# Shaping an antibody interface against an Aspergillus inhibitor I9 domain

The starting design is an antibody Fv, made of a heavy-chain (HC) and a light-chain (LC) variable domain, modelled against an inhibitor I9 domain-containing protein from Aspergillus. All structures and outcomes described here are computed, and none is measured.

Starting design: VH: QVQLEQSGAEVKKPGSSVKVSCKASGPIRGLTFFSWVRQAPGQGLEWMGRILPNLGVTNYAQKFQGRVTFTADKSTATSYMELRSLKSEDTAVYYCARSPGILPYEGMDVWGLGTTVTVSS VL: DIVMTQSPLSLPVIPGEPASISCRSSQSLVPILGHSTLDWYLQKPGQSPQLLIYLVSKRFSGVPDRFSGSGSGTDFTLTISRVEAEDVGVYYCLQDDIDSPATFGGGTKLEIK

Target: MKSLPTLFLGCLSLSFANPIVVTYPKDTPPSVLENAMKSVIDAGGRITHRFQLINGFSADAPESAVQQISVQSAKYNPTIENDLPVSIQ

Folding the sequences together gives this model.
């Protein structure tokens, strides 16, 4: 039984960040948005655009950040979109 | 498949208001948003504004700021456009259009058939 | 508001020939998620507008591959590689960054010679 190359295992950690958009209703406290962006950064993602009129941001984020945003801001009704193919036809 | 059903034609006097409805055939999901576009006789398309119902955000063209109000009723999947202080220049066909979201963006992929509003004394 | 200027205003073409429609913005269009939100719509006679191209160059579902879009910054082009009779109507560009007011170009009427 042969071990897998270390290089193969080391390549997985950041390849799972996906483009997302996170938005909140217009009356949501600013700290909720700031905490959501911090969760992305703390999880090793990055903020790609901060909207001006829309209360939200876009990011490259790992699933752990998405789950944390969903839990910590659930009472504020966030909407999370992702850039995944709908179907391959 | 989403379809947009608009309310019927209106004849209005100057100074009055009109409210046009736009009912989507399915529920308003995620960041789906609605735009209102008008076309005066023999003229081009004029963007009036958009509403993102689940965010409570509206965005109006400067020309209409202060005269127009968009609302939405998520329980009936219906968007509304109200234009106040009507003038003869407001005679036009008023279209509603749907965009499925911000990510992925696909523009206004579904359009209503339009609602003719005639403003005459 | 950003001003969108289309040219030409009227475009008579011979069936089977190519056509190009230009759209210029008064300022550089800000990309959202790596793409400028510049769209193209066709309004056939007596019909509602229909989406042709979104995000500068992406064809909407069901749009023939003879339609293509290109451009960046302030200059955008819709190209029809071989015009057909069903392509007649008025073409509009739209800039829309979702976060600010959108604007249409003035329109280009495509006609068969």
């Amino acid at each position: 039984m042969k071990s897998l190359p270390t290089l193969f295992l080391g390549c997985l950690s950041l390849s799972f960040a996906n483009p997302i958009v996170v938005t909140y209703p217009k009356d949501t406290p600013p700290s909720v948005l700031e905490n959501a962006m911090k969760s992305v950064i703390d999880a090793g993602g990055r903020i790609t655009h901060r909207f001006q009129l829309i209360n939200g941001f876009s990011a490259d984020a790992p699933e752990s950040a998405v789950q944390q945003i969903s839990v910590q801001s659930a009472k504020y009704n966030p909407t999370i979109e992702n850039d995944l193919p709908v179907s391959i036809q | 498949q989403v379809q947009l059903e608009q309310s019927g034609a209106e004849v209005k006097k100057p100074g009055s208001s009109v409210k046009v409805s736009c009912k989507a055939s399915g529920p308003i999901r995620g960041l789906t948003f609605f735009s209102w576009v008008r076309q005066a006789p023999g003229q081009g398309l004029e963007w009036m504004g958009r509403i993102l119902p689940n965010l409570g955000v509206t965005n109006y063209a400067q020309k209409f700021q202060g005269r127009v109000t968009f609302t939405a009723d998520k329980s009936t999947a219906t968007s509304y456009m109200e234009l106040r202080s009507l003038k003869s220049e407001d005679t036009a066909v008023y279209y509603c259009a749907r965009s499925p979201g911000i990510l992925p963006y696909e523009g206004m992929d579904v359009w209503g058939l339009g609602t003719t509003v005639t403003v005459s004394s | 508001d950003i001003v969108m200027t289309q040219s030409p205003l009227s475009l008579p073409v011979i069936p089977g020939e190519p056509a190009s429609i230009s759209c210029r913005s008064s300022q550089s269009l800000v990309p959202i998620l790596g793409h400028s939100t510049l769209d193209w719509y066709l309004q056939k006679p007596g019909q509602s507008p229909q989406l042709l191209i979104y995000l500068v160059s992406k064809r909407f579902s069901g749009v023939p591959d003879r339609f293509s879009g290109s451009g960046s910054g302030t200059d955008f082009t819709l190209t029809i590689s071989r015009v057909e009779a069903e392509d007649v109507g008025v073409y509009y560009c739209l800039q829309d960054d979702i976060d600010s007011p959108a604007t249409f170009g003035g329109g280009t009427k495509l006609e068969i010679k």

Numbering is sequential along each chain rather than by an antibody scheme. Binder residues carry HC or LC, and all others belong to the target.

In CDR-H3, HC I102 and HC L103 lie on the target strands around V21 and E81, and both hydrogen-bond to E81 through their backbones. Nearby, HC L31 covers T23, T79 and E81, while HC L55 reaches T23, Y24 and K26. The target loop from F51 to I54 meets HC V57, HC N59, LC I32 and LC D99.

Each round makes substitutions in the parent sequence, the best design so far, and is compared with it.

## Round 1

HC L31 rests on T23, T79 and E81, while HC T58 grazes L53, HC G101 grazes E81 and LC I98 grazes I54. What happens with HC L31Y, HC T58G, HC G101S and LC I98L?

The set is predicted to be damaging, and the parent sequence stays. HC Y31 adds contact with V21 and a hydrogen bond to T23. However, the backbone bonds from HC L55 to K26 and from HC I102 to E81 disappear. The larger ring or the altered glycines may shift the loops, but no single cause can be separated out.

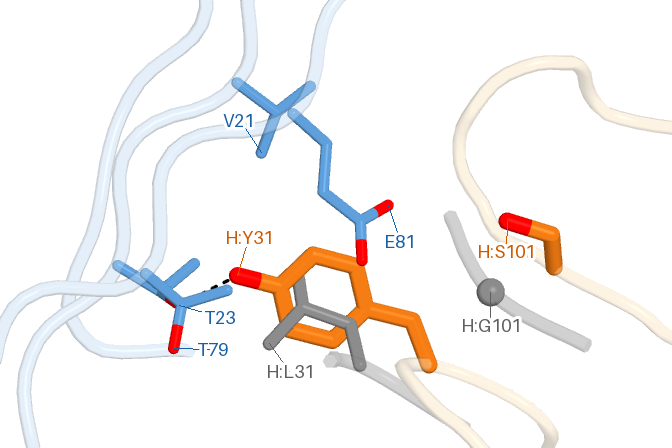
HC L31Y and HC G101S beside target V21, T23, T79 and E81, with old side chains in gray, new ones in orange and target residues in blue. Each close-up shows one of several predicted models, with close polar atoms joined by dashes; the text goes by what most predictions agree on, which may be fewer bonds.

## Round 2

HC G30 skims T79. HC L55 sits against T23 and Y24, and its backbone pairs with that of K26. How does the design fare with HC G30F and HC L55S?

It scores below the parent sequence. HC F30 settles on T79 and HC R29 gains a salt bridge to E81, but HC S55 keeps only a faint contact with K26, and HC I102 loses its bond to E81. Serine is probably too small and polar to replace leucine's packing, although the phenylalanine may share the blame.

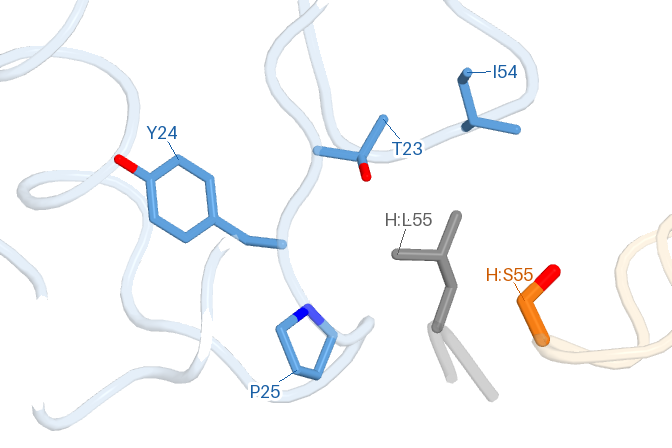
HC L55S beside target T23, Y24, P25 and I54.

## Round 3

HC G56 lies at the edge of K26, and LC I32 leans on H49 and F51. What do HC G56D and LC I32L do?

The pair is predicted to be tolerated, with no clear change, and is not kept. HC D56 forms no salt bridge with K26. LC L32 holds F51 but leaves H49, HC L52 gains I54, and the HC L55 backbone bond is lost. These small gains and losses may cancel.

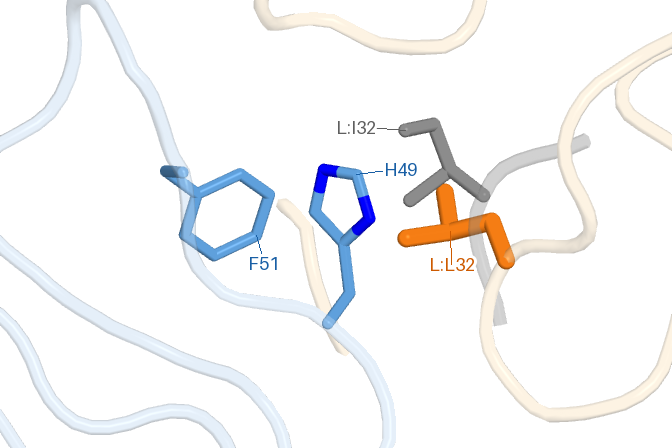
LC I32L beside target H49 and F51.

## Round 4

HC L52 makes only glancing contact with I54, as HC G56 does with K26. How do HC L52M and HC G56S compare?

The variant scores about level with the parent sequence, which is retained. The flexible methionine reaches I54, the serine stays peripheral, and the HC L55 bond to K26 again disappears. Extra nonpolar contact may simply offset that loss.

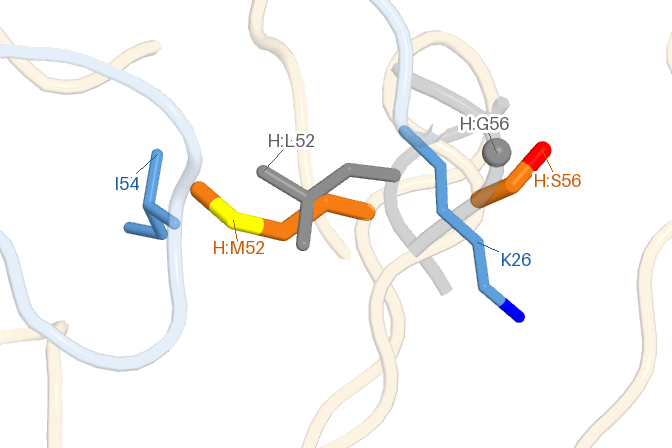
HC L52M and HC G56S beside target K26 and I54.

## Round 5

HC L103 spans P19, I20, V21, E81, N82 and D83, and HC L55 covers T23 and Y24. What follows from HC L55N with HC L103G?

These substitutions are predicted to be damaging. The variant has no reliable modelled placement, so its contacts cannot be read. Glycine removes a broadly engaged side chain and asparagine makes another polar, so lost hydrophobic packing at either site is a plausible cause.

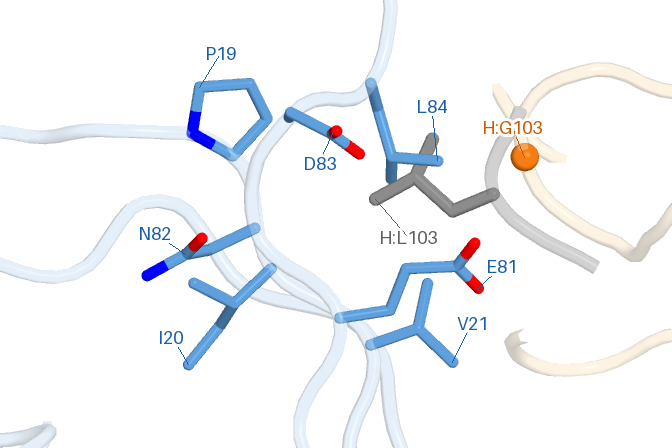
HC L103G beside target P19, I20, V21, E81, N82, D83 and L84.

## Round 6

HC N59 rests against L53. LC D99 lies along F51, Q52 and L53 and hydrogen-bonds to the backbone of Q52, L53 and I54. What is the effect of HC N59Q and LC D99V?

The design scores far below the parent sequence, and its position on the target becomes uncertain. A carboxylate can accept hydrogen bonds from a loop's exposed backbone amides, which valine's side chain cannot do. That is the likelier explanation, though the longer glutamine is not tested alone.

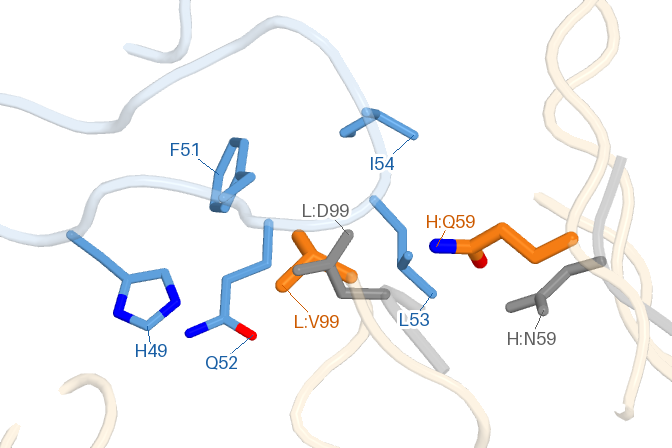
LC D99V and HC N59Q beside target H49, F51, Q52, L53 and I54.

## Round 7

HC N54 and HC G56 brush P25 and K26 respectively, flanking HC L55 on T23 and Y24. HC I102 contacts V21 and bonds to E81. Where do HC N54D, HC L55V, HC G56I and HC I102V leave the design?

They are predicted to be damaging, and no dependable binding arrangement emerges. Both valines shorten a contacting side chain, while a branched isoleucine in place of glycine may strain CDR-H2. Any of these, or the added charge, could contribute.

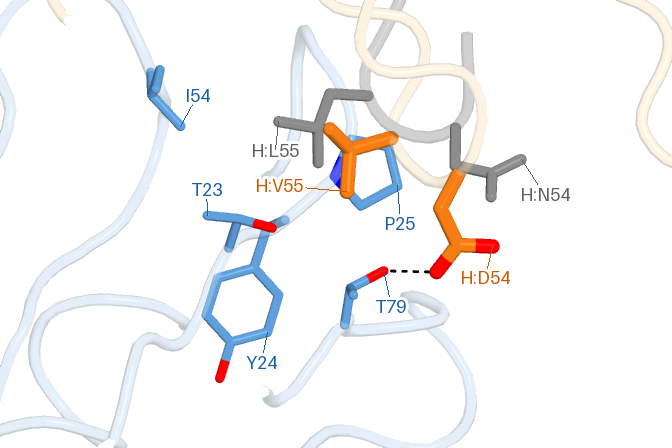
HC L55V and HC N54D beside target T23, Y24, P25, I54 and T79.

## Round 8

HC L55 covers T23 and Y24, HC G56 borders K26, and HC I102 and HC L103 lie over V21 while bonding to E81. How does the interface respond to HC L55D, HC G56Y, HC I102D and HC L103F?

The variant scores far below the parent sequence and cannot be placed with confidence. Aspartates replace nonpolar contacts, one of them close to acidic E81, so buried charge and repulsion are reasonable suspects. The new rings may also crowd the interface.

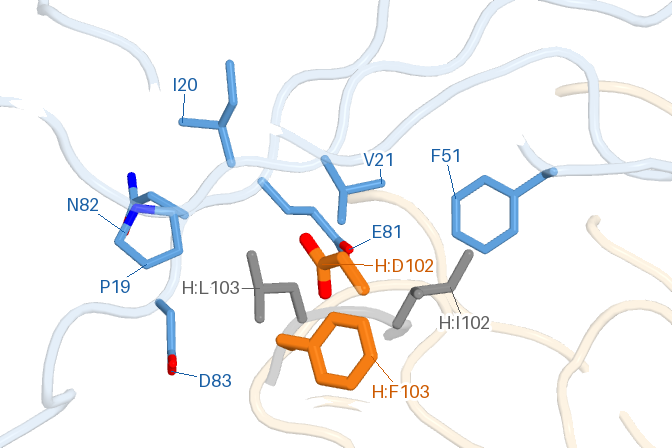
HC L103F and HC I102D, laid onto the parent sequence's pose, beside target P19, I20, V21, F51, E81, N82 and D83.

## Round 9

HC L55 lies on T23 and Y24, and LC I98 grazes I54. LC H35 and LC S36 have no lasting target contact. What comes of HC L55H, LC H35L, LC S36R and LC I98L?

The combination is predicted to be damaging. HC H55 nonetheless contacts T23, Y24 and P25 and hydrogen-bonds to T23 and T79, while the LC substitutions add no direct contacts. The contacts do not explain the decline. Burying a polar ring might cost more than its bonds repay, or the LC loops might be disturbed.

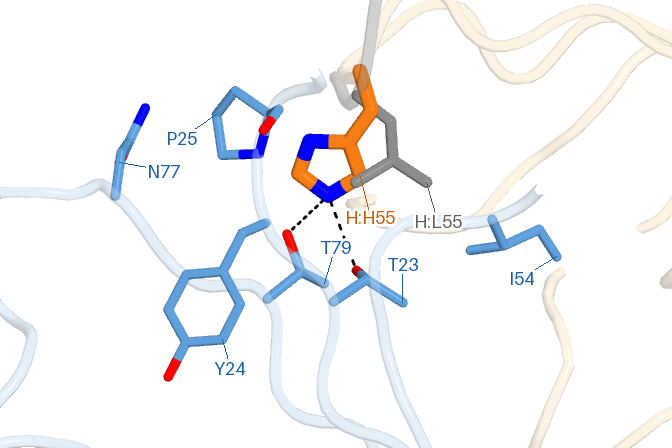
HC L55H beside target T23, Y24, P25, I54, N77 and T79.

## Round 10

HC G56 is marginally in touch with K26, and HC P104 with N82 and D83. What happens with HC G56D and HC P104T?

This pair scores above the parent sequence and replaces it. HC D56 still only skims K26, and HC T104 now skims E81. The HC L55 backbone bond and the HC L103 contact with I20 are lost, so the contacts offer no clear reason for the gain. HC G56D was part of a neutral pair in round 3, which hints that removing proline helps CDR-H3 settle, without proving it.

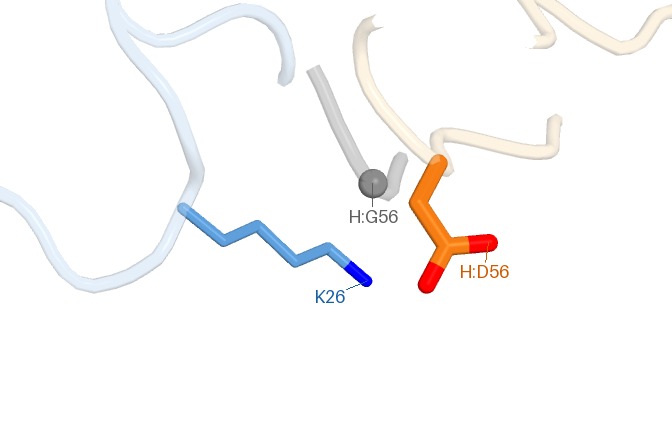
HC G56D beside target K26.

## Round 11

In the new parent sequence, HC L31 covers T23, T79 and E81, and HC I102 contacts V21 and bonds to E81. HC N59 grazes L53, and HC T104 grazes E81. How do HC L31I, HC N59S, HC I102L and HC T104I fare?

They are predicted to be damaging and are dropped. HC I31 keeps the same partners, HC L102 adds F51 and I54, and the other two remain marginal. No lost contact accounts for the result, although an isoleucine next to the charged E81 may be a poor match.

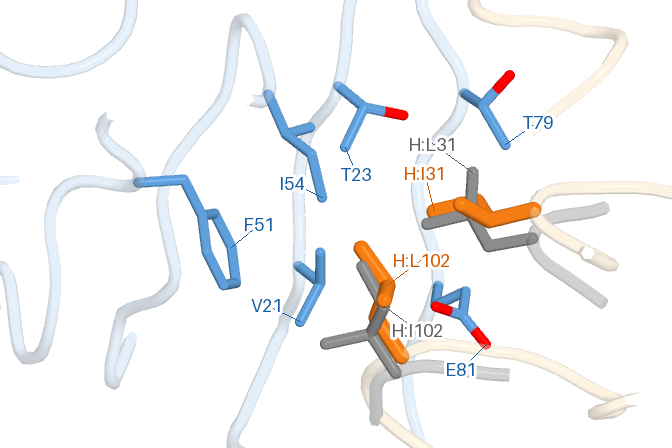
HC I102L and HC L31I beside target V21, T23, F51, I54, T79 and E81.

## Round 12

HC T104 sits at the fringe of E81, and LC D96 makes no persistent contact with the target. What do HC T104S and LC D96N bring?

The pair is predicted to be advantageous and becomes the parent sequence. HC S104 hydrogen-bonds to E81, perhaps because an unbranched side chain orients its hydroxyl more freely. HC L55 regains its K26 bond, HC L103 regains I20 and HC I102 reaches F51, although LC D99 loses its backbone bonds to L53 and I54. LC N96 stays out of contact, but removing its charge could help indirectly.

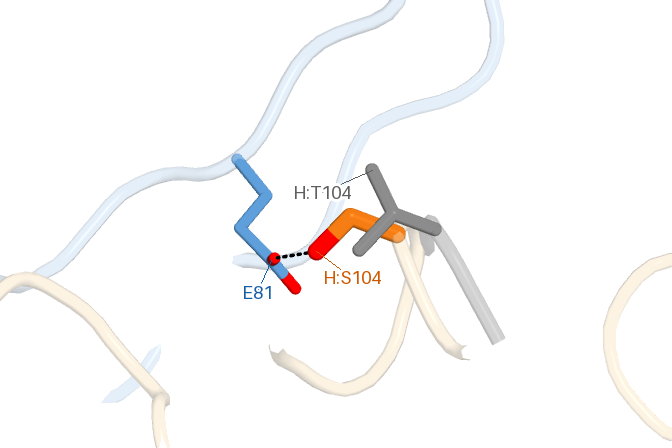
HC T104S beside target E81.

## Round 13

HC N54 brushes P25, and HC V57 brushes K26, L53 and I54. LC I32 now rests on H49, while LC T37 has no regular target partner. What is the result of HC N54Q, HC V57T, LC I32L and LC T37F?

The variant scores above the parent sequence, and all four substitutions are carried forward. HC T57 fits against I54, LC L32 covers both H49 and F51, and HC N59 bonds to the L53 backbone. HC Q54 stays peripheral, LC F37 stays out of contact, and HC I102 leaves V21. A closer fit around target residues 49 to 54 may explain the gain. LC I32L was also in the neutral pair of round 3, so it cannot claim the credit alone.

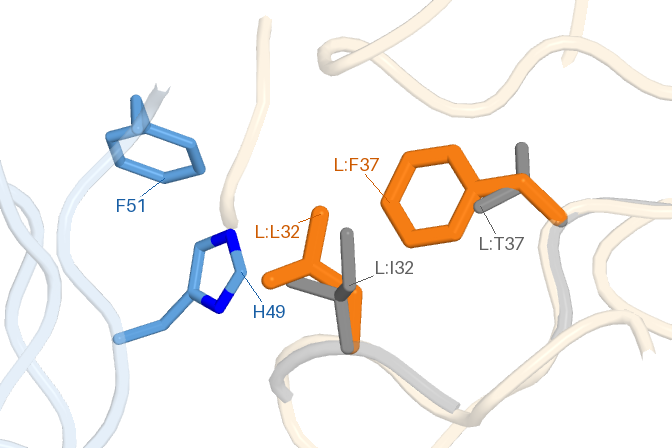
LC I32L and LC T37F, with target H49 and F51.

## Round 14

HC D56 lightly contacts P25 and K26, and LC L33 sits on V21. How does the design respond to HC D56S and LC L33R?

The pair is predicted to be strongly damaging. LC R33 forms salt bridges with D60 and D83 and a hydrogen bond to T48, but gives up V21. HC T57 also loses I54, and HC L103 loses P19. Serine at HC 56 was tolerated in round 4, in another background, so the arginine is the likelier culprit. Salt bridges at a watery surface may not repay lost hydrophobic packing.

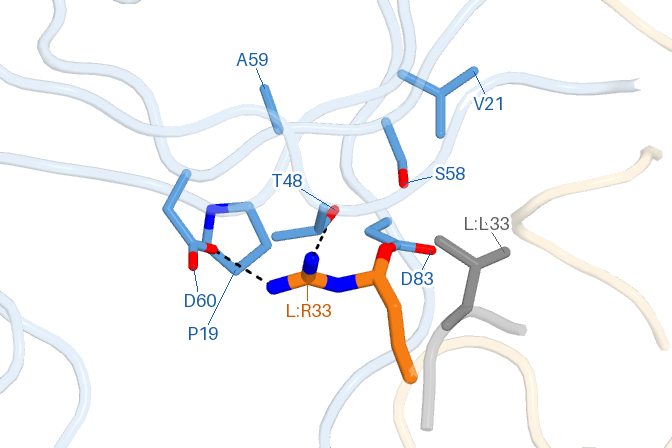
LC L33R beside target P19, V21, T48, S58, A59, D60 and D83.

## Round 15

HC I102 contacts F51, HC L103 spans P19, I20, E81 and N82, and both bond to E81. LC L32 covers H49 and F51, and LC S100 grazes L53. What happens with HC I102F, HC L103Y, LC L32F and LC S100D?

The design scores far below the parent sequence, which stands. All three rings reach V21, and LC D100 stays marginal. The hydrogen bonds to E81 from the HC 103 backbone and from HC S104 vanish. The rings probably crowd one patch and push CDR-H3 out of alignment.

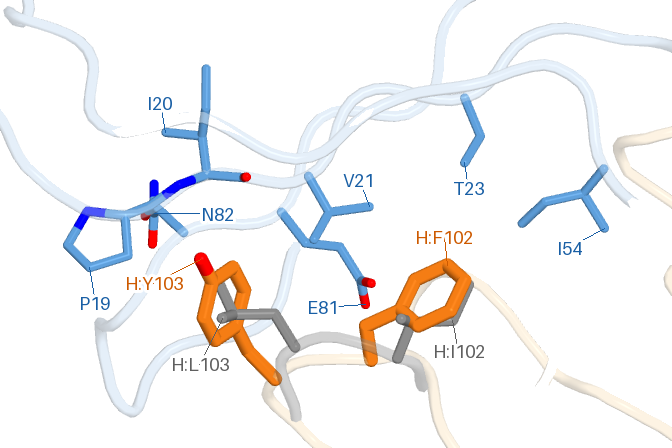
HC L103Y and HC I102F beside target P19, I20, V21, T23, I54, E81 and N82.

## The resulting design

The best design comes from round 13. It scores far above the start, and its interface is predicted with confidence. It carries HC N54Q, HC G56D, HC V57T, HC P104S, LC I32L, LC T37F and LC D96N.

Final design: VH: QVQLEQSGAEVKKPGSSVKVSCKASGPIRGLTFFSWVRQAPGQGLEWMGRILPQLDTTNYAQKFQGRVTFTADKSTATSYMELRSLKSEDTAVYYCARSPGILSYEGMDVWGLGTTVTVSS VL: DIVMTQSPLSLPVIPGEPASISCRSSQSLVPLLGHSFLDWYLQKPGQSPQLLIYLVSKRFSGVPDRFSGSGSGTDFTLTISRVEAEDVGVYYCLQNDIDSPATFGGGTKLEIK

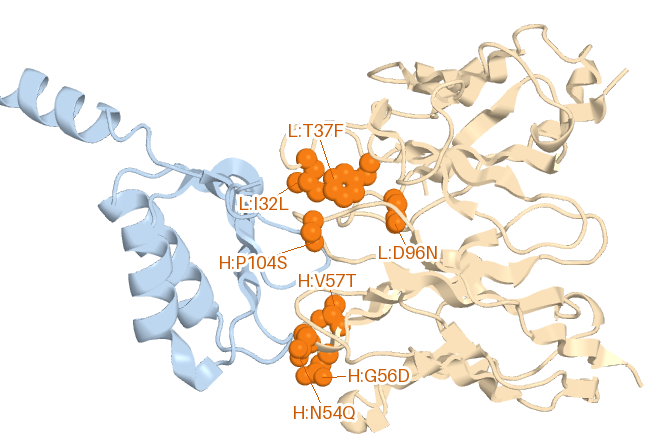
The whole final complex, with the target in pale blue, the binder in pale orange and side chains that differ from the start as orange spheres.

## What this target wants from a binder

The substitutions come in groups, so preferences at single positions are inferences. On the strands, the predictions favor medium-sized aliphatic side chains: HC L31 over T23 and T79, HC L55 on T23 and Y24, HC L103 across P19, I20 and N82, and LC L33 on V21. They also favor hydrogen bonds to E81 from the backbones of HC I102 and HC L103 and from a small hydroxyl side chain at HC 104.

Around target residues 49 to 54, the predictions favor mixed chemistry. LC L32 and HC I102 cover F51, while HC L52, HC T57 and LC I98 meet I54. Polar partners serve the backbone, with LC D99 bonding to Q52 and HC N59 to L53.

The predictions argue against shrinking or charging the aliphatic contacts, crowding V21 with aromatic rings, and making LC 99 nonpolar. Added contacts and salt bridges do not reliably improve predicted binding, especially when they displace nonpolar packing or the hydrogen bonds to E81.